Student: What is the target?

Tutor: The sulfur carrier subunit of molybdopterin synthase, from Pseudomonadota. The site is a mostly helical patch, rich in charged side chains.

Student: Here is the target: MIKVLFFARLKEQLGESSISVELVDGSDTNTLKEKLLARGEQWLALNDEAILMAVNQNHLSQVVTLNNGDEVAFFPPVTGG

And the starting antibody Fv: VH: QVQLQQSGDDLVKPGASVKLSCKASGYTFTKFIIDWIKQRPGQGLEWIGRIFPRSGVTYYNEIFKGKATLTVDISSSTAYIQLSSLSSEDSAVYFCARFDIKISRMAYWGQGTSVTVSS VL: DIQMTQSPASLSASVGETVTITCRTSGDINGFLAWYQQKQGKSPQLLVYNANTLLDGVPSRFSGSGSVTQYTLKISSLQPEDFGNYYCQHSREAPLTFGGGTKVEIK

Structure prediction before any mutation:
Amino acid sequence: MIKVLFFARLKEQLGESSISVELVDGSDTNTLKEKLLARGEQWLALNDEAILMAVNQNHLSQVVTLNNGDEVAFFPPVTGG
Amino acid sequence: QVQLQQSGDDLVKPGASVKLSCKASGYTFTKFIIDWIKQRPGQGLEWIGRIFPRSGVTYYNEIFKGKATLTVDISSSTAYIQLSSLSSEDSAVYFCARFDIKISRMAYWGQGTSVTVSS
Amino acid sequence: DIQMTQSPASLSASVGETVTITCRTSGDINGFLAWYQQKQGKSPQLLVYNANTLLDGVPSRFSGSGSVTQYTLKISSLQPEDFGNYYCQHSREAPLTFGGGTKVEIK
């Protein structure tokens, strides 16, 4: 069970601040994104290259394996510019 | 050149299971979602669910949970739907279609497979 | 689940007439709506996606419009090959439900 958090405009666009997602053991952050995207086109906001991701408060530059109880945050970069 | 070729029509007994195939060609199979759609004779279209071939991640319409199981075989670029505990309500044409999530477009459909559950 | 109410269920029109099909949704689908044509015994064929984007190769007499919860497919100057069934579908959130369909008959 992975807890997923959404911040700023993502929270407003998706209508949720957090959800819980069940993943098969050994799944990675790419698989998590696909599971969220499978829910419908409203979730395309997560596929924007500007959207940042953190696992357990650690910002990511690469794909990582997720473990049960991990917390994943999606958030936009601050300010236009 | 994108093509989805579905398996041949089936006549099956009530209570049995059937597994239908959808072979993709002309594109990179793992880059696109496969959706499955049901159409009963003289009826409209019902969305069954979808599968991401890269990961095997699925999302089902609630009314088909326990009825339909979606899988893929990446090595053969083939998607499958298995239908269990067949009854007359399952007699329908089943379509596979490629969904391009990036542009919200479902332009490529298989020809459909007719399943008839004998009484 | 988002409900799709398509109207009319059937219509008859003469070649050269303009017809309009409406799809109403139970919630805001943010323009994530497609229109399909289906001929007897054939798979559905995409006409319009994202509410108003015409698929390449589809005649320009087809047009889509609408927003929020009300969407329209317009067929201007109806041709004999346009008879068949038409369906709307949203893709905002799963399940990606279809409208009930509209049968267009040439008369």

How should I read the results?

Tutor: Structures and outcomes alike are computed, not measured. H: and L: mark the antibody's heavy and light chains, each numbered sequentially; unprefixed residues are the target's. Each variant is built on, and compared with, the best design so far.

Student: What does L:S91Y do?

Tutor: L:S91, in CDR-L3, makes a backbone hydrogen bond with E41. Predicted binding is reduced, and the complex cannot be placed reliably. Tyrosine may be too bulky here.

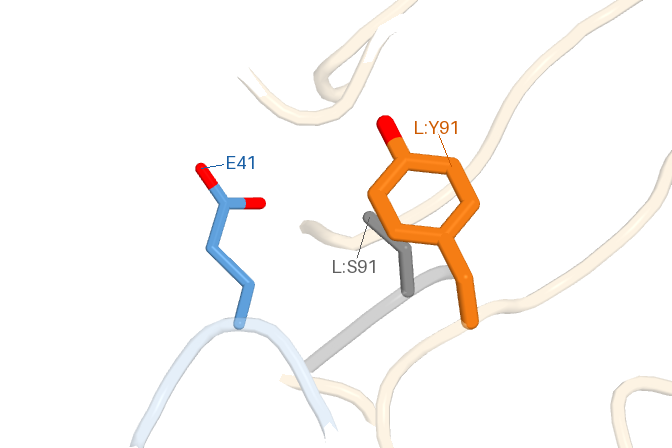
L:S91Y beside E41, with the old side chain gray, the new one orange and target residues blue. In every panel, a dashed line is a polar contact in that particular model; the text follows the consensus of the predictions, so the two can differ.

Student: And H:F52L with H:S104T?

Tutor: H:F52, in CDR-H2, rests against E34, L37 and A38; H:S104, in CDR-H3, hydrogen-bonds to E41. Predicted binding is essentially unchanged, so neither is kept. Leucine loses L37, and threonine touches E41 without bonding. A new hydrogen bond from H:Y59 to the K35 backbone may compensate.

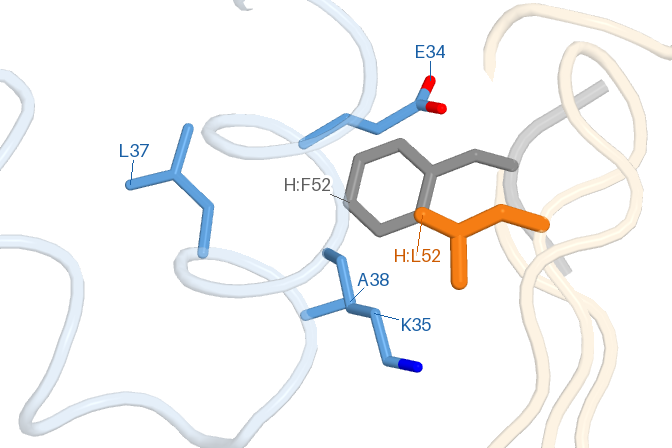
H:F52L with E34, K35, L37 and A38.

Student: What about H:R54M with L:R92I?

Tutor: H:R54 hydrogen-bonds to T31 and forms a salt bridge with E34. L:R92 touches Q42 and bonds backbone to backbone with E41 and Q42. The calculation strongly disfavors the pair, leaving no dependable structure. Methionine cannot make that salt bridge, a plausible but unisolated cause.

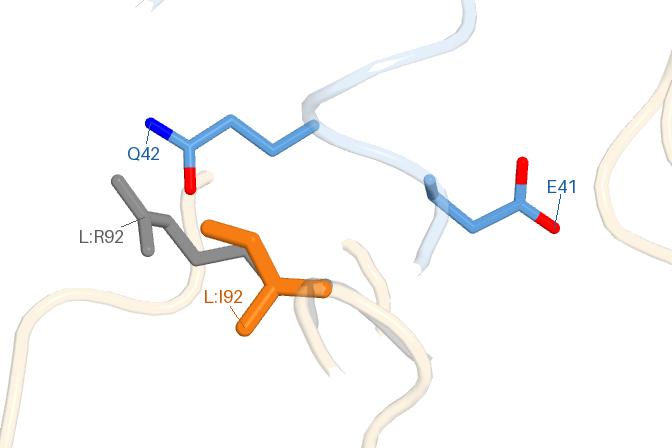
L:R92I with E41 and Q42.

Student: L:A94L on its own?

Tutor: L:A94 lies against R39, their backbones hydrogen-bonded. Predicted binding is much weaker, with the docking uncertain. Leucine's reach may push those backbones apart.

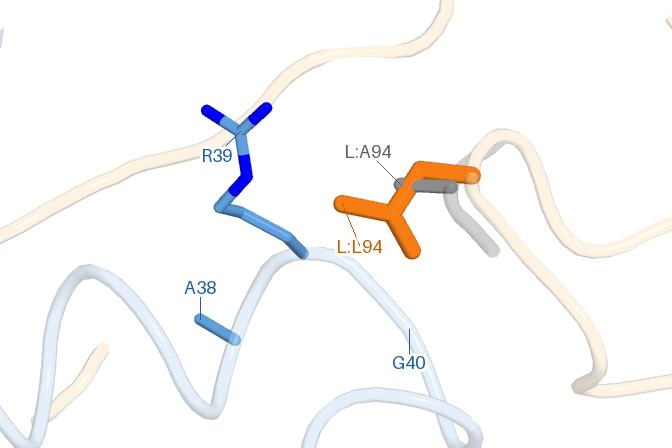
L:A94L with A38, R39 and G40.

Student: Suppose we combine H:F99L and L:F32L.

Tutor: These phenylalanines, in CDR-H3 and CDR-L1, both touch E41. The pair is predicted to be harmless, but brings no gain and is dropped. H:L99 loses steady contact, while L:L32 touches E41 and Q42. E41 gains a salt bridge with H:R105 and another hydrogen bond from L:S91, perhaps offsetting the lost rings.

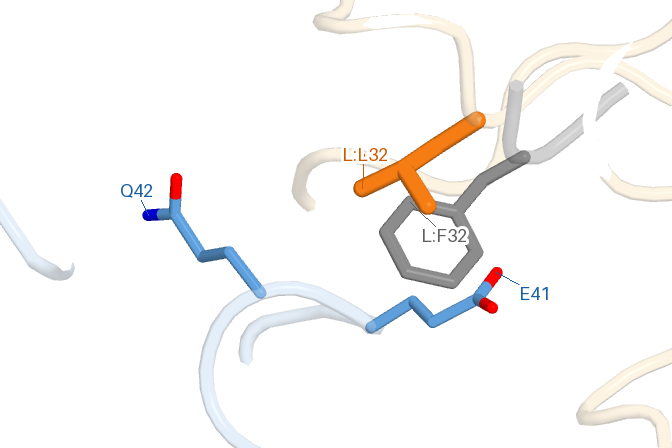
L:F32L with E41 and Q42.

Student: How about H:F52N with L:R92Q?

Tutor: The ring covers E34, L37 and A38, and the arginine sits against Q42. Predicted binding is greatly reduced, and no trustworthy arrangement emerges. Small, polar asparagine may cover that partly nonpolar patch poorly, though either edit could be responsible.

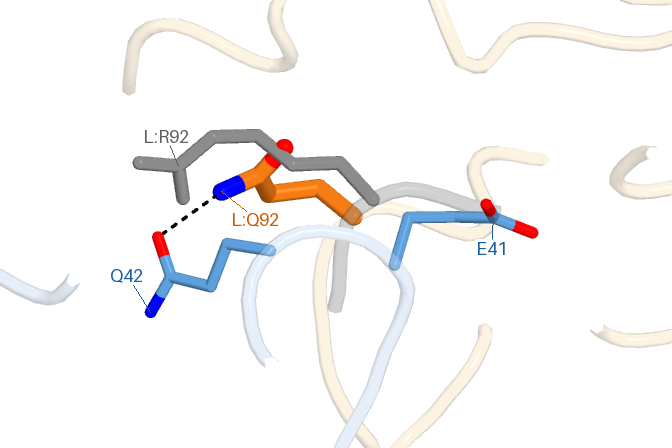
L:R92Q with E41 and Q42.

Student: H:V57T with H:F99G?

Tutor: H:V57, in CDR-H2, leans on K35, and H:F99 on E41. This variant is disfavored by the calculation. Threonine adds a hydrogen bond to E34, but glycine makes no lasting contact, and H:S104 loses its bond to E41 as L:S91 gains one. Removing the side chain may loosen CDR-H3.

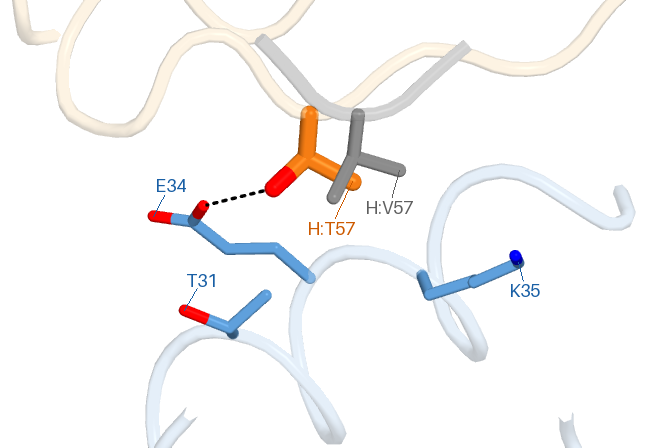
H:V57T with T31, E34 and K35.

Student: And H:V57N with H:S104K?

Tutor: The valine touches K35, and the serine bonds to E41. Predicted binding is far weaker, without a credible model of the complex. Lysine complements glutamate's charge, but may be too long here; asparagine may also suit K35's hydrocarbon stem poorly.

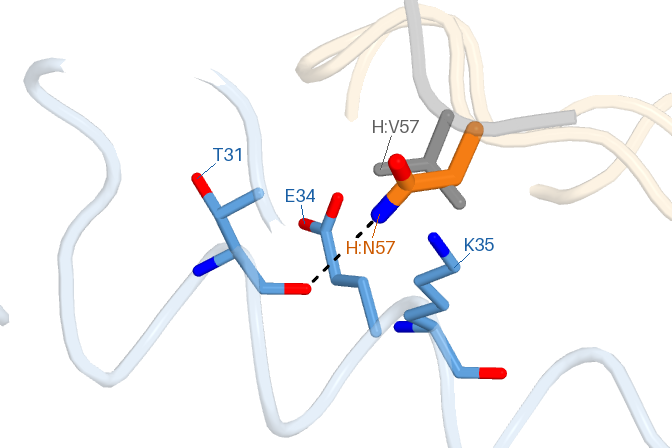
H:V57N with T31, E34 and K35.

Student: What happens with H:F52N and H:I101V?

Tutor: H:F52 covers E34, L37 and A38, while H:I101, in CDR-H3, touches L44. The pair is predicted to be very harmful, and its placement is unresolved. Both variants containing H:F52N fare badly, which suggests, without proving, that this position needs nonpolar bulk.

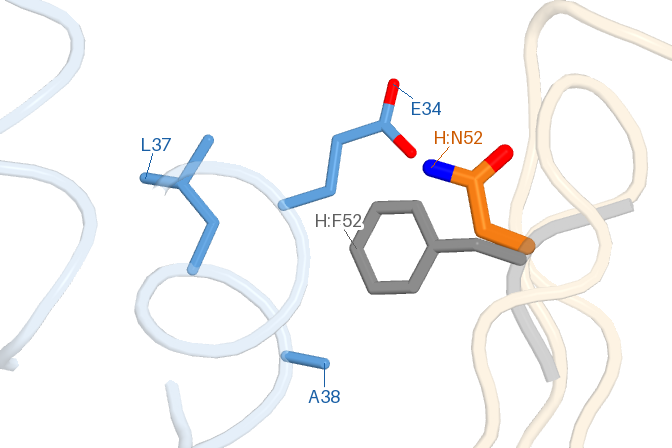
H:F52N with E34, L37 and A38.

Student: H:Y59R with H:S104D?

Tutor: H:Y59 lies over A38 and R39, and H:S104 bonds to E41. The calculation heavily disfavors this variant and settles on no clear binding mode. Repulsion is a likely reason: arginine would approach R39, and aspartate E41.

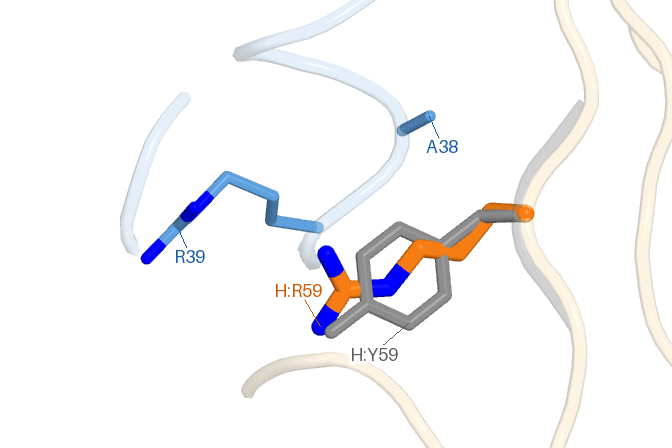
H:Y59R, laid onto the earlier design's pose, with A38 and R39.

Student: What about just H:V57I?

Tutor: Valine touches K35. With isoleucine, predicted binding is weaker. It keeps K35 and also reaches T31, so the contacts don't explain the loss.

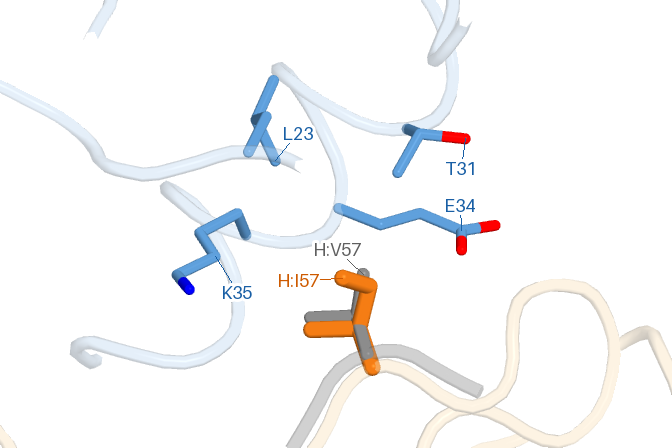
H:V57I with L23, T31, E34 and K35.

Student: H:V57K with H:S104Y?

Tutor: Again, the old residues meet K35 and E41, respectively. Predicted binding is reduced, and the geometry is too uncertain to read. Lysine may repel K35, or tyrosine may crowd E41.

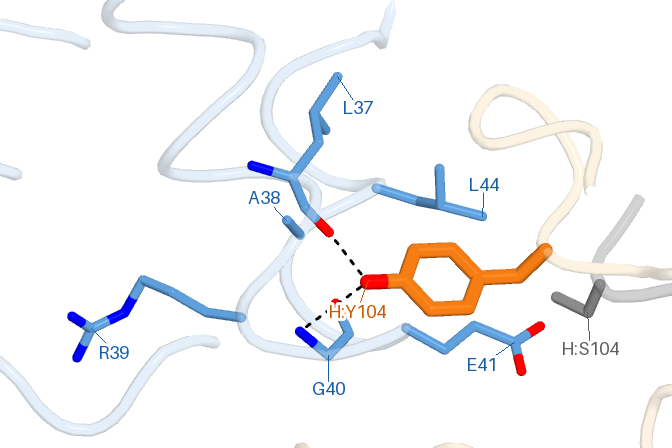
H:S104Y with L37, A38, R39, G40, E41 and L44.

Student: And H:F99H?

Tutor: Phenylalanine rests against E41 without hydrogen bonding. The edit is predicted to be helpful, and this becomes the best design so far. Histidine hydrogen-bonds to E41, L:S91 adds a bond to it, and H:I101 now touches it. A ring that donates a hydrogen bond probably suits the carboxylate better than a purely nonpolar one.

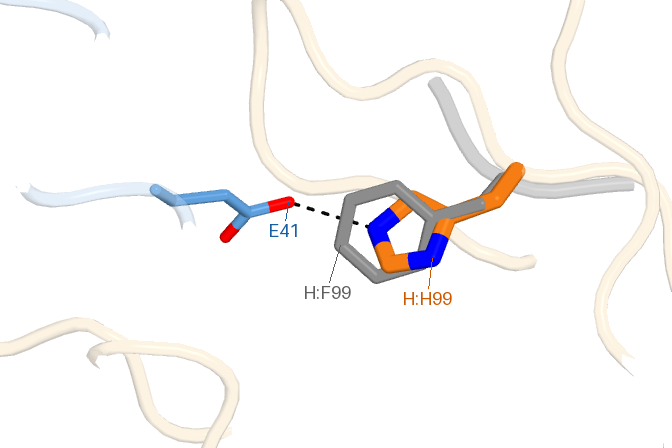
H:F99H with E41.

Student: What do L:R92Y and L:E93H do together?

Tutor: Besides its backbone bonds to E41 and Q42, L:R92 now has a further hydrogen bond to Q42. L:E93 only grazes R39, G40 and Q42. Predicted binding is improved, and both edits join H:F99H. Tyrosine gives up the extra bond but keeps the backbone bonds and lies against Q42; histidine stays peripheral, and L:F32 reaches L44. Better packing or less negative charge near E41 might help, but neither edit is tested alone.

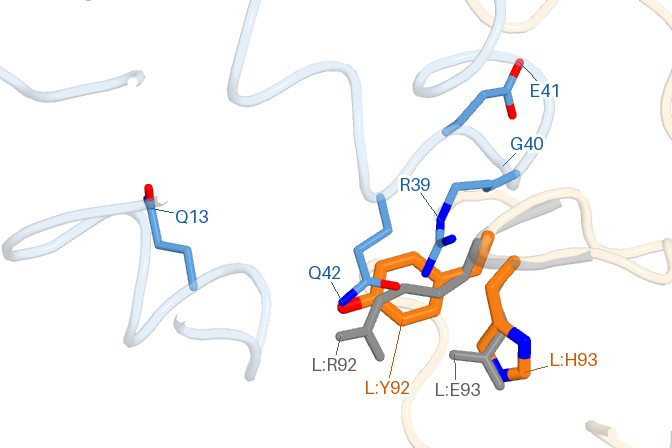
L:R92Y and L:E93H with Q13, R39, G40, E41 and Q42.

Student: Now L:F32L with L:S91Y?

Tutor: L:F32 touches E41 and L44, and L:S91 bonds to E41 both through its backbone and through an additional hydrogen bond. Predicted binding is much weaker. Leucine loses L44, and tyrosine presses against E41 with only the backbone bond left. As L:S91Y is also disfavored alone, a small polar residue seems to fit best there.

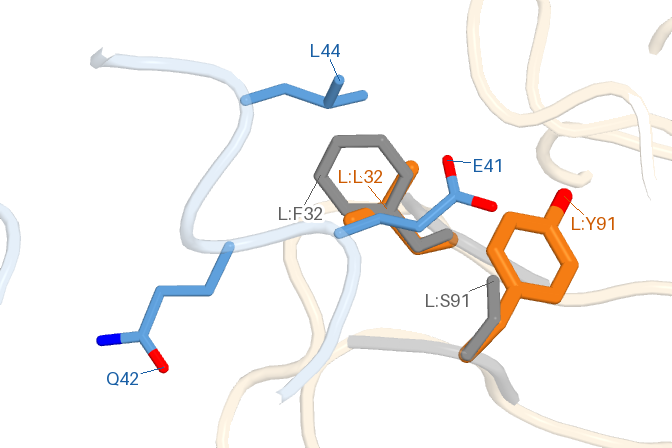
L:S91Y and L:F32L with E41, Q42 and L44.

Student: H:F52Y?

Tutor: The phenylalanine still covers E34, L37 and A38. Predicted binding is about the same, so the edit is not kept. Tyrosine meets the same residues, and its hydroxyl apparently finds no partner on the target.

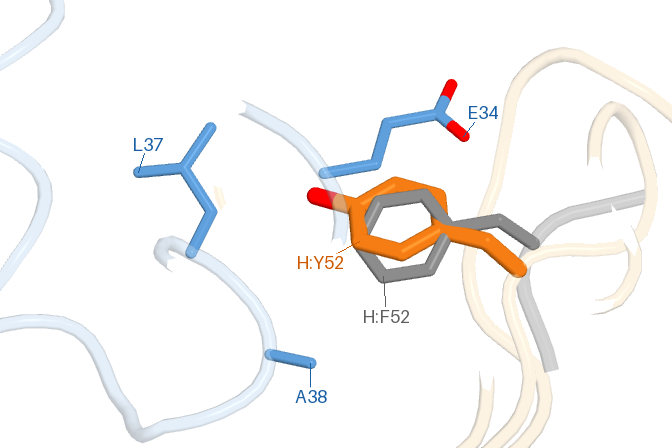
H:F52Y with E34, L37 and A38.

Student: And H:F52W with L:A94V?

Tutor: H:F52 sits on that same patch, and L:A94 touches R39 and bonds to its backbone. The pair is favored by the calculation, and both edits are kept. Tryptophan hydrogen-bonds to E34 and touches E34 and L37, while H:I33 picks up A38 and H:Y59 bonds to the K35 backbone. Valine preserves alanine's contacts, perhaps because it is shorter than leucine. The indole's combination of nonpolar surface and a donor may explain the gain, though valine could share the credit.

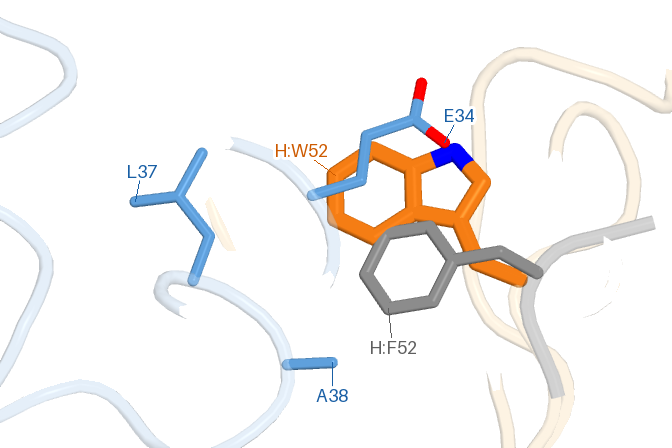
H:F52W with E34, L37 and A38.

Student: Which design is best overall?

Tutor: That one, carrying H:F52W, H:F99H, L:R92Y, L:E93H and L:A94V. Its predicted binding is far stronger than the starting design's, and its interface is modelled with confidence.

Its sequence is: VH: QVQLQQSGDDLVKPGASVKLSCKASGYTFTKFIIDWIKQRPGQGLEWIGRIWPRSGVTYYNEIFKGKATLTVDISSSTAYIQLSSLSSEDSAVYFCARHDIKISRMAYWGQGTSVTVSS VL: DIQMTQSPASLSASVGETVTITCRTSGDINGFLAWYQQKQGKSPQLLVYNANTLLDGVPSRFSGSGSVTQYTLKISSLQPEDFGNYYCQHSYHVPLTFGGGTKVEIK

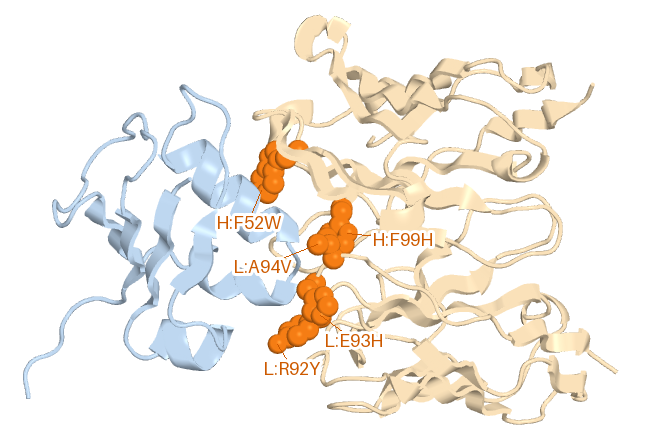
The whole final complex, with the target pale blue, the binder pale orange and side chains that differ from the start as orange spheres.

Student: So what does this target want from a binder?

Tutor: The predictions favor hydrogen-bond donors around two glutamates. E41 takes histidine at H:99 and small serines at H:104 and L:91. E34 takes H:W52, H:S55 and a salt bridge from H:R54.

Between them, the predictions favor nonpolar cover: a sizeable side chain at H:52 over L37, valine at H:57 against K35, and H:Y59 across K35, A38 and R39. CDR-L3 pairs its backbone with R39, E41 and Q42, accepting tyrosine at L:92 and alanine or valine at L:94.

Avoid tyrosine at L:91, leucine at L:94 and isoleucine at H:57, each disfavored on its own. Paired edits also argue, less firmly, against asparagine at H:52, losing H:R54, large residues at H:104, and placing like charges beside K35, R39 or E41.